Substitutions in a minibinder against an ascorbate PTS EIIA component

The target was the EIIA component of the ascorbate-specific phosphotransferase system (PTS) from Bacillota.

Target sequence: MVKIKNISIKEIVQPDVIELNVSVANRDEAIYKAGYLLLKKGIVEEGYIEAMLKACNELGPYIVLVPGIAIPHARPEAGAKGLGISIITLKEPIPFGNEENDPVHTVIALASDNNNNHLGLLTSLSNFLMDHEKVNKMRAAKTTDEVMALLTEND

Starting binder, 86 residues: MIILIYRKDDLIRVVFKRGDKEYEVVFNPDDPPSKYLDAIEEFFEKLNFKSPRVKNQYKAVRSYLAYGGGADLYEEGPTYYIEVED

The predicted pose of the binder on its target:
Amino acid sequence: MVKIKNISIKEIVQPDVIELNVSVANRDEAIYKAGYLLLKKGIVEEGYIEAMLKACNELGPYIVLVPGIAIPHARPEAGAKGLGISIITLKEPIPFGNEENDPVHTVIALASDNNNNHLGLLTSLSNFLMDHEKVNKMRAAKTTDEVMALLTEND
Amino acid sequence: MIILIYRKDDLIRVVFKRGDKEYEVVFNPDDPPSKYLDAIEEFFEKLNFKSPRVKNQYKAVRSYLAYGGGADLYEEGPTYYIEVED
């Protein structure tokens, strides 16, 4: 049996993949903006963003894993070149199509290449996001340094 | 609790283990994701088990499988497991 490895969120996030108080017209724009931060870092190729948009259109409810937070992603084969996440907070929360967890106020795009377990990143991020106080503080953050501090807190 | 994920008999199996109790959810990788995406509440009612951490981890596994994670799972391949504090 193979244990799903915990991934330290603080070790894969830098301030340049965080954008706060972002204005978007719709779900697709929110996903594109989150994916673009990964593209700028070279963590993904353009095709990966296209795959995330396609997956969201087909799987809408499944990308919203916790109340208010969407976690768009795609298969590594679509163009993931490394391990990473991006974080954007939205100026206005928007619907993503999940009645239980909408509206979405935070979008966290994730990428995992073929050398990493995609499930491990999902489970690690999901565990981190269960801390409702940290999520509320991240939603209210005014600076990327505030978000980084929340990601690096010891529990 | 332990969540096991593996492929057997061309099906994806997700097994929840707590002490002597085991509960299995089975996914056909050839079915559209919609066929198995609404099962969570019915499944947790059958368990008579209300663990936010276990439910949250199952949602992550379900998302992984819906996004094609079954391609990482093959016959006679590794069984993956997640330890969940409940």

The target's site included its N-terminal residues Met1 to Ile4, a patch from Leu59 to Leu65, the stretch around His73 and Arg75, and a helical face from Asn115 to Met130. The binder approached mainly with its second helix and fourth strand. All structures and binding changes here were computed predictions, not measurements. Each trial was built on and compared with the best design so far, called the reference.

1. N56Y/A60P/A71G sharply decreased predicted affinity, and the starting design remained the reference. Binder Asn56 had packed on target Met130 and binder Ala60 on target Leu122 and Thr123, while binder Ala71 only grazed target Arg75. The variant could not be placed reliably. Proline may have distorted the second helix, though the substitutions were not tested separately.

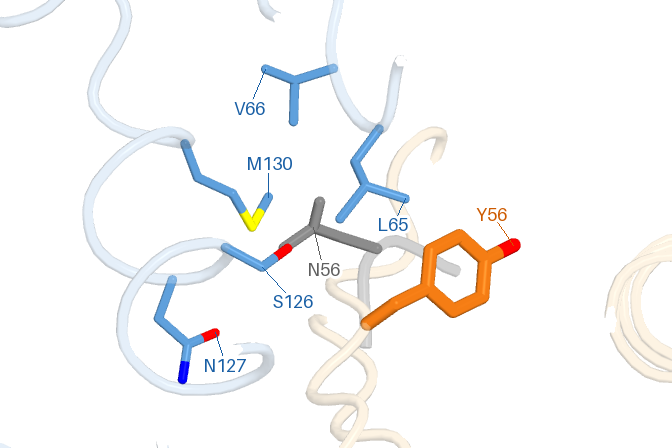
N56Y laid onto the starting pose near target Ser126, Asn127 and Met130, with the old side chain gray, the new one orange and target residues blue. In every panel, a dashed line is a polar contact in that particular model; some don't hold up in repeat predictions, and the text doesn't count them.

2. N56S/Y67W/E83R made the modelled interaction stronger and became the reference. Binder Ser56 kept the contact with target Met130 and added hydrogen bonds to target Ser126. Binder Tyr67 had lain against target Ala55, Leu59, Ile63 and His73, whereas tryptophan covered target His73 to Pro76 and His118 and hydrogen-bonded to the Ala74 backbone. Binder Arg83 gave up the salt bridge to target Lys3. The compact hydroxyl and the broad indole plausibly outweighed that loss, but their shares were unresolved.

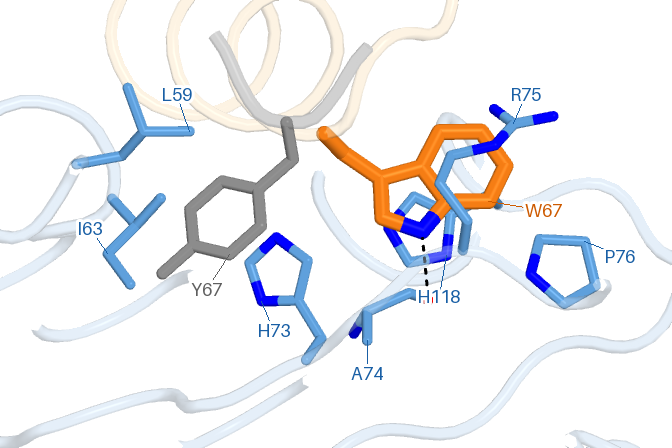
Y67W with target Leu59, Ile63, His73 to Pro76 and His118.

3. Y64H/Y80A scored below the reference in predicted binding. Binder Tyr64 had packed on target Leu119, and histidine added contacts with target Asn115 and His118, including a hydrogen bond to the latter. In the fourth strand, binder Ala80 still reached target Ile4 but lost Val2. Reduced hydrophobic cover may have cost more than the new polar contact returned.

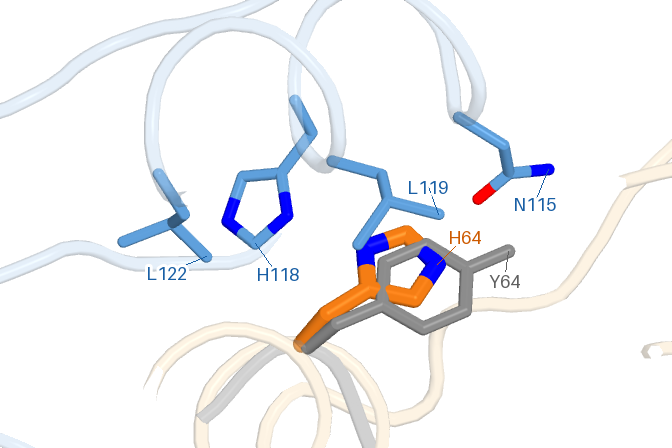
Y64H beside target Asn115, His118, Leu119 and Leu122.

4. With D38S/Y81H, predicted affinity was much lower. Binder Ser38, in the first helix, lost the aspartate's hydrogen bond to target Tyr62. Binder Tyr81 had packed on target Met1, Val2 and Lys3 and paired its backbone with Val2 and Ile4, but histidine kept only the Lys3 contact. Loosening of this strand pairing was a likely cause.

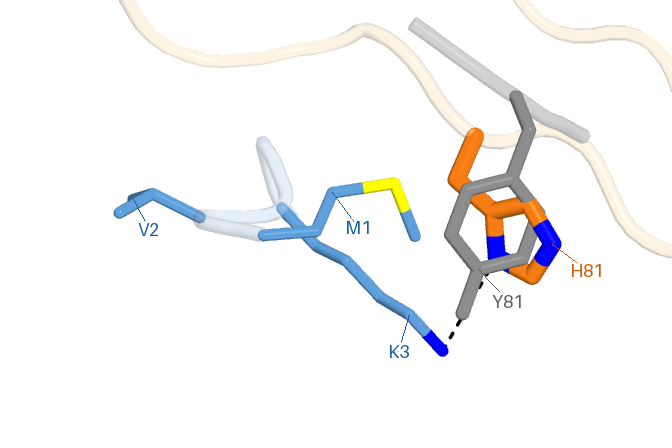
Y81H next to target Met1, Val2 and Lys3.

5. L37P/Q57M was predicted to destabilize the complex greatly. Binder Leu37 had rested on target Tyr62, a contact that vanished with proline, which could also have strained the first helix. Binder Met57 packed on target Thr123, Ser126 and Asn127 without reproducing the glutamine's hydrogen bonds to Asn127 and the Thr123 backbone. Either loss could have mattered.

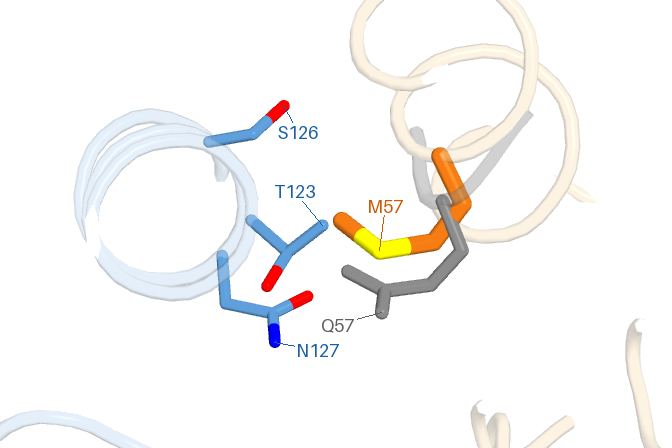
Q57M against target Thr123, Ser126 and Asn127.

6. R53Q/V61A/D72R scored far below the reference and yielded no dependable pose. Binder Arg53 had packed on target Met130, and binder Val61 only brushed target Leu119. In the loop after the second helix, binder Asp72 had formed a salt bridge with target Arg75, so the charge reversal may have turned attraction into repulsion.

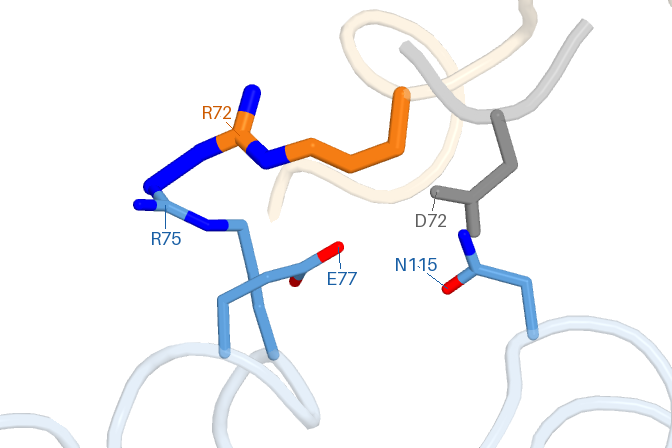
D72R near target Arg75, Glu77 and Asn115.

7. For D38Y/A66I, the modelled interaction got much weaker. Binder Tyr38 lost the hydrogen bond to target Tyr62 and found no lasting replacement. Binder Ile66 packed on target Leu59 and Tyr62, which alanine had scarcely reached. However, binder Trp67 lost target Pro76 and its hydrogen bond to Ala74, meeting target Ala55 and Leu59 instead. The added bulk may have displaced its neighbour.

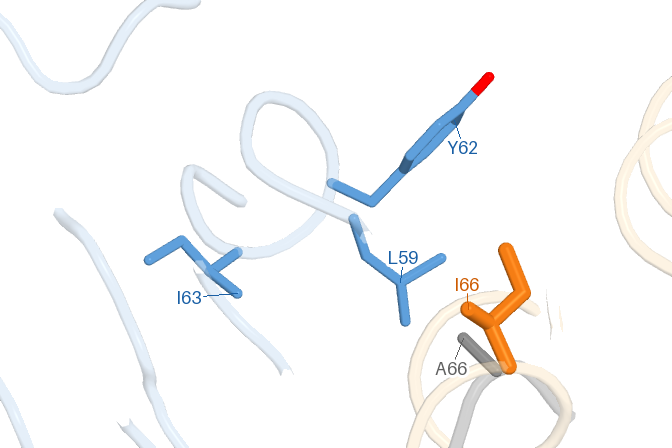
A66I facing target Leu59, Tyr62 and Ile63.

8. R62K/W67K caused a large decrease in predicted affinity, leaving no trustworthy pose. Binder Arg62 had packed on target Tyr62 and hydrogen-bonded to the backbone of target Tyr62 and Val64, a reach that lysine's single amino group might not match. At binder position 67, lysine removed the broad ring and probably brought positive charge close to target Arg75.

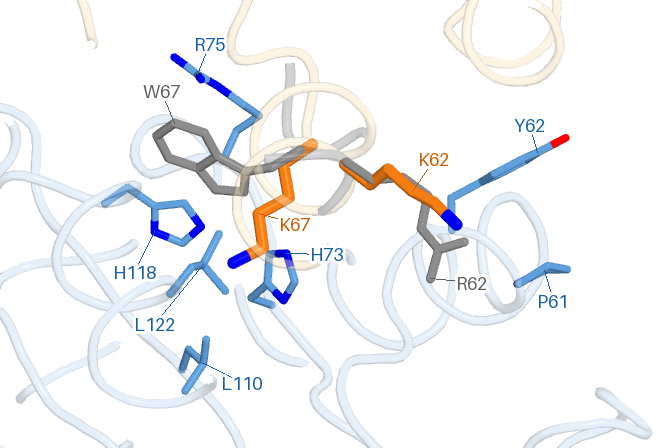
R62K and W67K laid onto the reference pose, near target Tyr62, His73, Arg75 and His118.

9. D38S/S63A increased predicted affinity, and both substitutions were carried into the new reference. Binder Ser63 had hydrogen-bonded to target His73 and packed on Leu122. Alanine gave up that bond, kept Leu122 and added target Ile63, suggesting that a small, nonpolar, helix-favoring residue suited this spot. Binder Ser38 retained only a faint contact with target Tyr62. Its acceptance here pointed to Y81H as the likelier problem in trial 4.

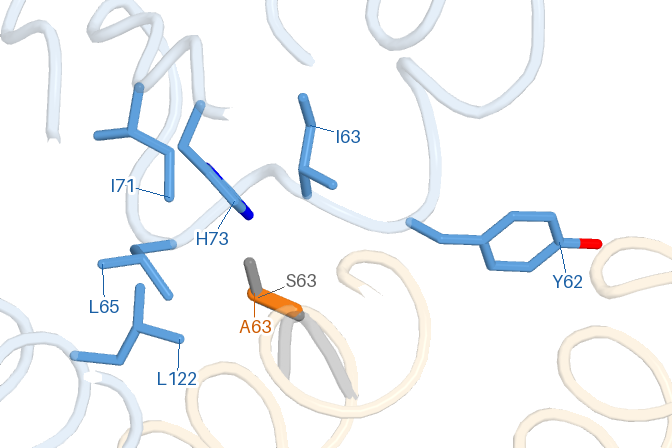
S63A among target Ile63, Leu65, Ile71, His73 and Leu122.

10. A66I/D72E made the modelled interaction far weaker, and its binding mode was uncertain. Binder Ala66 had sat just within reach of target Leu59, Tyr62 and Ile63. Binder Asp72 had bridged to target Arg75 and packed on Asn115, close to the like charge of target Glu77. Glutamate preserved the charge but lengthened the side chain. This second setback with A66I suggested crowding, without clearing D72E.

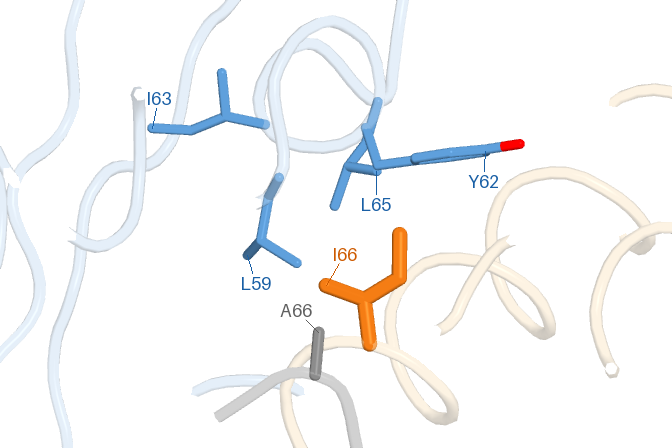
A66I alongside target Leu59, Tyr62, Ile63 and Leu65.

11. Predicted affinity fell steeply with A60S/Y64K/A66L, for which no reliable complex emerged. Serine put a hydroxyl where binder Ala60 had met target Leu122 and Thr123. Lysine replaced binder Tyr64, which had packed on target Leu119 and hydrogen-bonded to Asn115. Leucine again enlarged binder position 66. Polarity against hydrophobic surface and excess bulk were both plausible explanations.

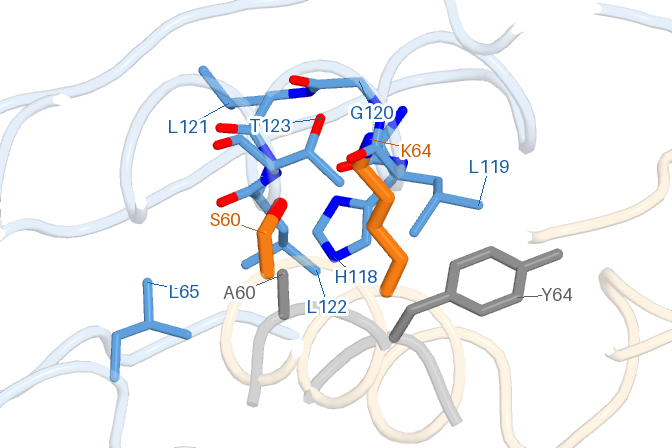
A60S and Y64K laid onto the reference pose, near target His118, Leu119, Leu122 and Thr123.

12. V61T/P78V/I82V scored far below the reference despite fairly conservative chemistry. Binder position 61 made no persistent target contact before or after. Binder Val78 lost the proline's contact with target Val2, and binder Val82 lost the isoleucine's packing on target Ile4, Leu119 and Thr123. The hydrogen bonds of binder Gln57 also disappeared. Ile82 may have been just long enough to connect the target's N-terminus and helical face.

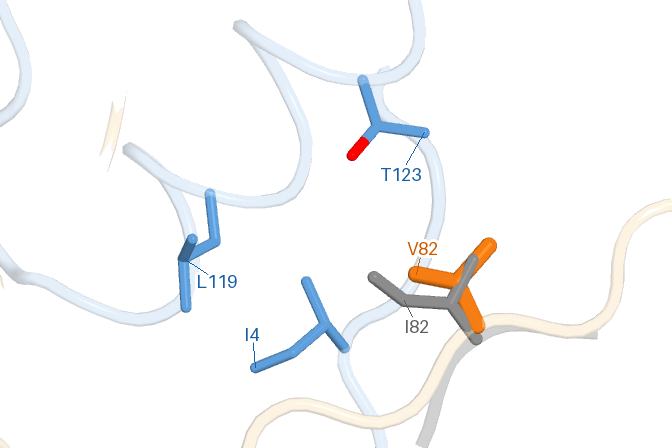
I82V with target Ile4, Leu119 and Thr123.

13. V61D/Y80L was predicted to destabilize the complex severely, and no credible pose was obtained. Binder Tyr80 had spanned target Val2, Ile4 and Asn116, which the shorter leucine might not do. Binder Val61 had no stable target contact, so any harm from aspartate could have come from placing a charge in hydrophobic surroundings.

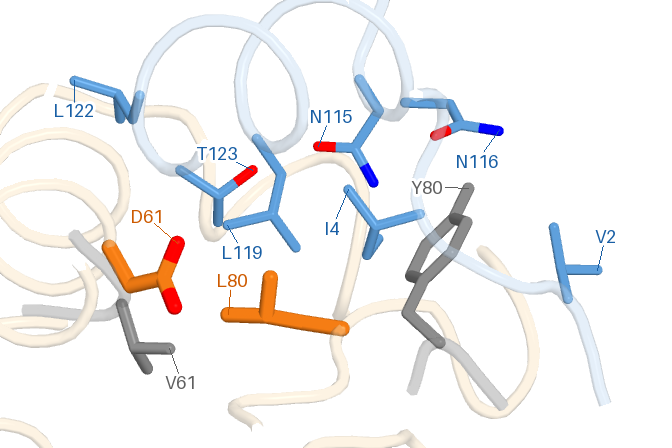
V61D and Y80L laid onto the reference pose, near target Val2, Ile4, Asn116 and Leu119.

14. L4Y/Y80E gave lower predicted affinity. Binder Leu4, in the first strand, had only skimmed target Met1, and tyrosine made no consistent contact. Binder Glu80 hardly reached target Val2 and Ile4 and lost Asn116. As with the earlier replacements of Tyr80, removing the ring probably left this largely nonpolar patch less well covered.

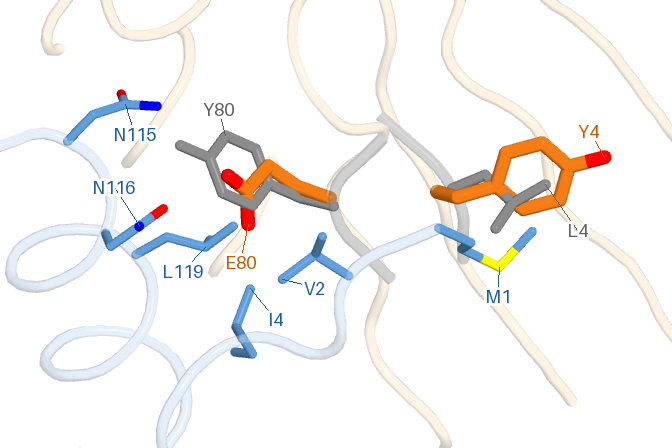
L4Y and Y80E near target Met1, Val2, Ile4 and Asn116.

15. With A63I/L73R, the modelled interaction weakened greatly and the binder had no well-defined placement. Binder Ala63 had fitted against target Ile63 and Leu122, where serine had also been accommodated, so a branched isoleucine was probably too large. Binder Leu73, in a loop, had only marginal contact with target Asn115, and the arginine's contribution was unclear.

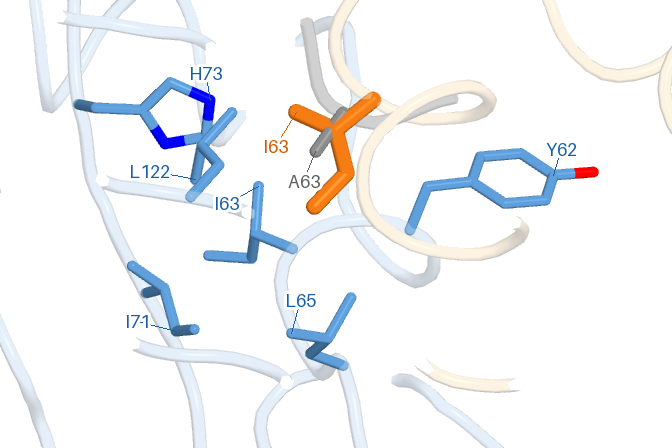
A63I among target Ile63, Leu65, Ile71, His73 and Leu122.

16. Q57L/W67Y decreased predicted affinity by a wide margin and gave no convincing pose. Leucine could not supply binder Gln57's side-chain hydrogen bonds to target Thr123 and Asn127. Restoring binder Tyr67 removed the indole that had covered target His73 to Pro76, Asn115 and His118. Since tyrosine had been compatible with a pose in the starting design, the reversion alone seemed an incomplete explanation.

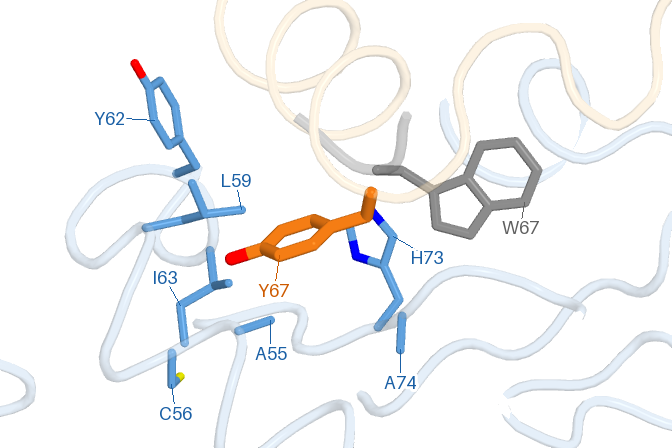
W67Y near target Ala55, Leu59, Ile63, His73 and Ala74.

The best design overall came from trial 9 and carried D38S/N56S/S63A/Y67W/E83R. Its predicted affinity was far higher than that of the start, and its interface was modelled with confidence.

Final binder: MIILIYRKDDLIRVVFKRGDKEYEVVFNPDDPPSKYLSAIEEFFEKLNFKSPRVKSQYKAVRAYLAWGGGADLYEEGPTYYIRVED

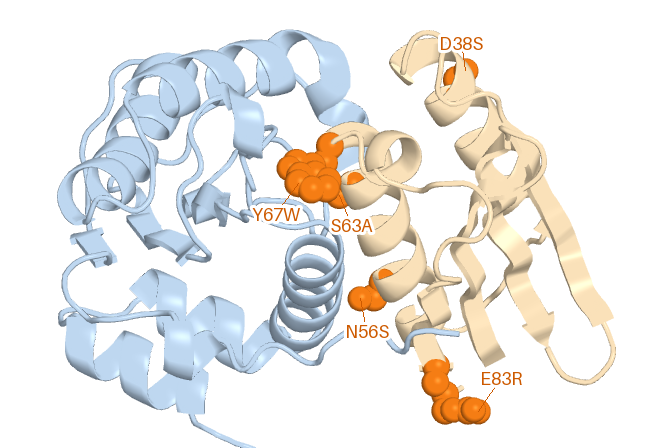
The final complex, with the target pale blue, the binder pale orange and side chains differing from the start as orange spheres.

Because substitutions always came in groups, the preferences at single positions remained inferences. Along the binder's second helix, the predictions favored alanine at 60, 63 and 66, facing target Leu122, Ile63 and Leu59. They favored hydrogen-bonding residues around these: binder Ser56 for target Ser126, binder Gln57 for target Thr123 and Asn127, and binder Arg62 for the backbone of target Tyr62 and Val64. Binder Tyr64 and Trp67 supplied broad rings for target Leu119 and the His73 to Pro76 stretch, and binder Asp72 supplied an acid for target Arg75.

On the binder's fourth strand, the predictions favored backbone pairing with the target's N-terminus, supported by Pro78, aromatic Tyr80 and Tyr81, and a full-length Ile82. The acids at binder positions 38 and 83 appeared dispensable. The changes to avoid, on these predictions, were helix prolines, bulk at binder 63 or 66, nonpolar replacements for binder Gln57, smaller side chains at binder 80 to 82, and positive charge facing target Arg75.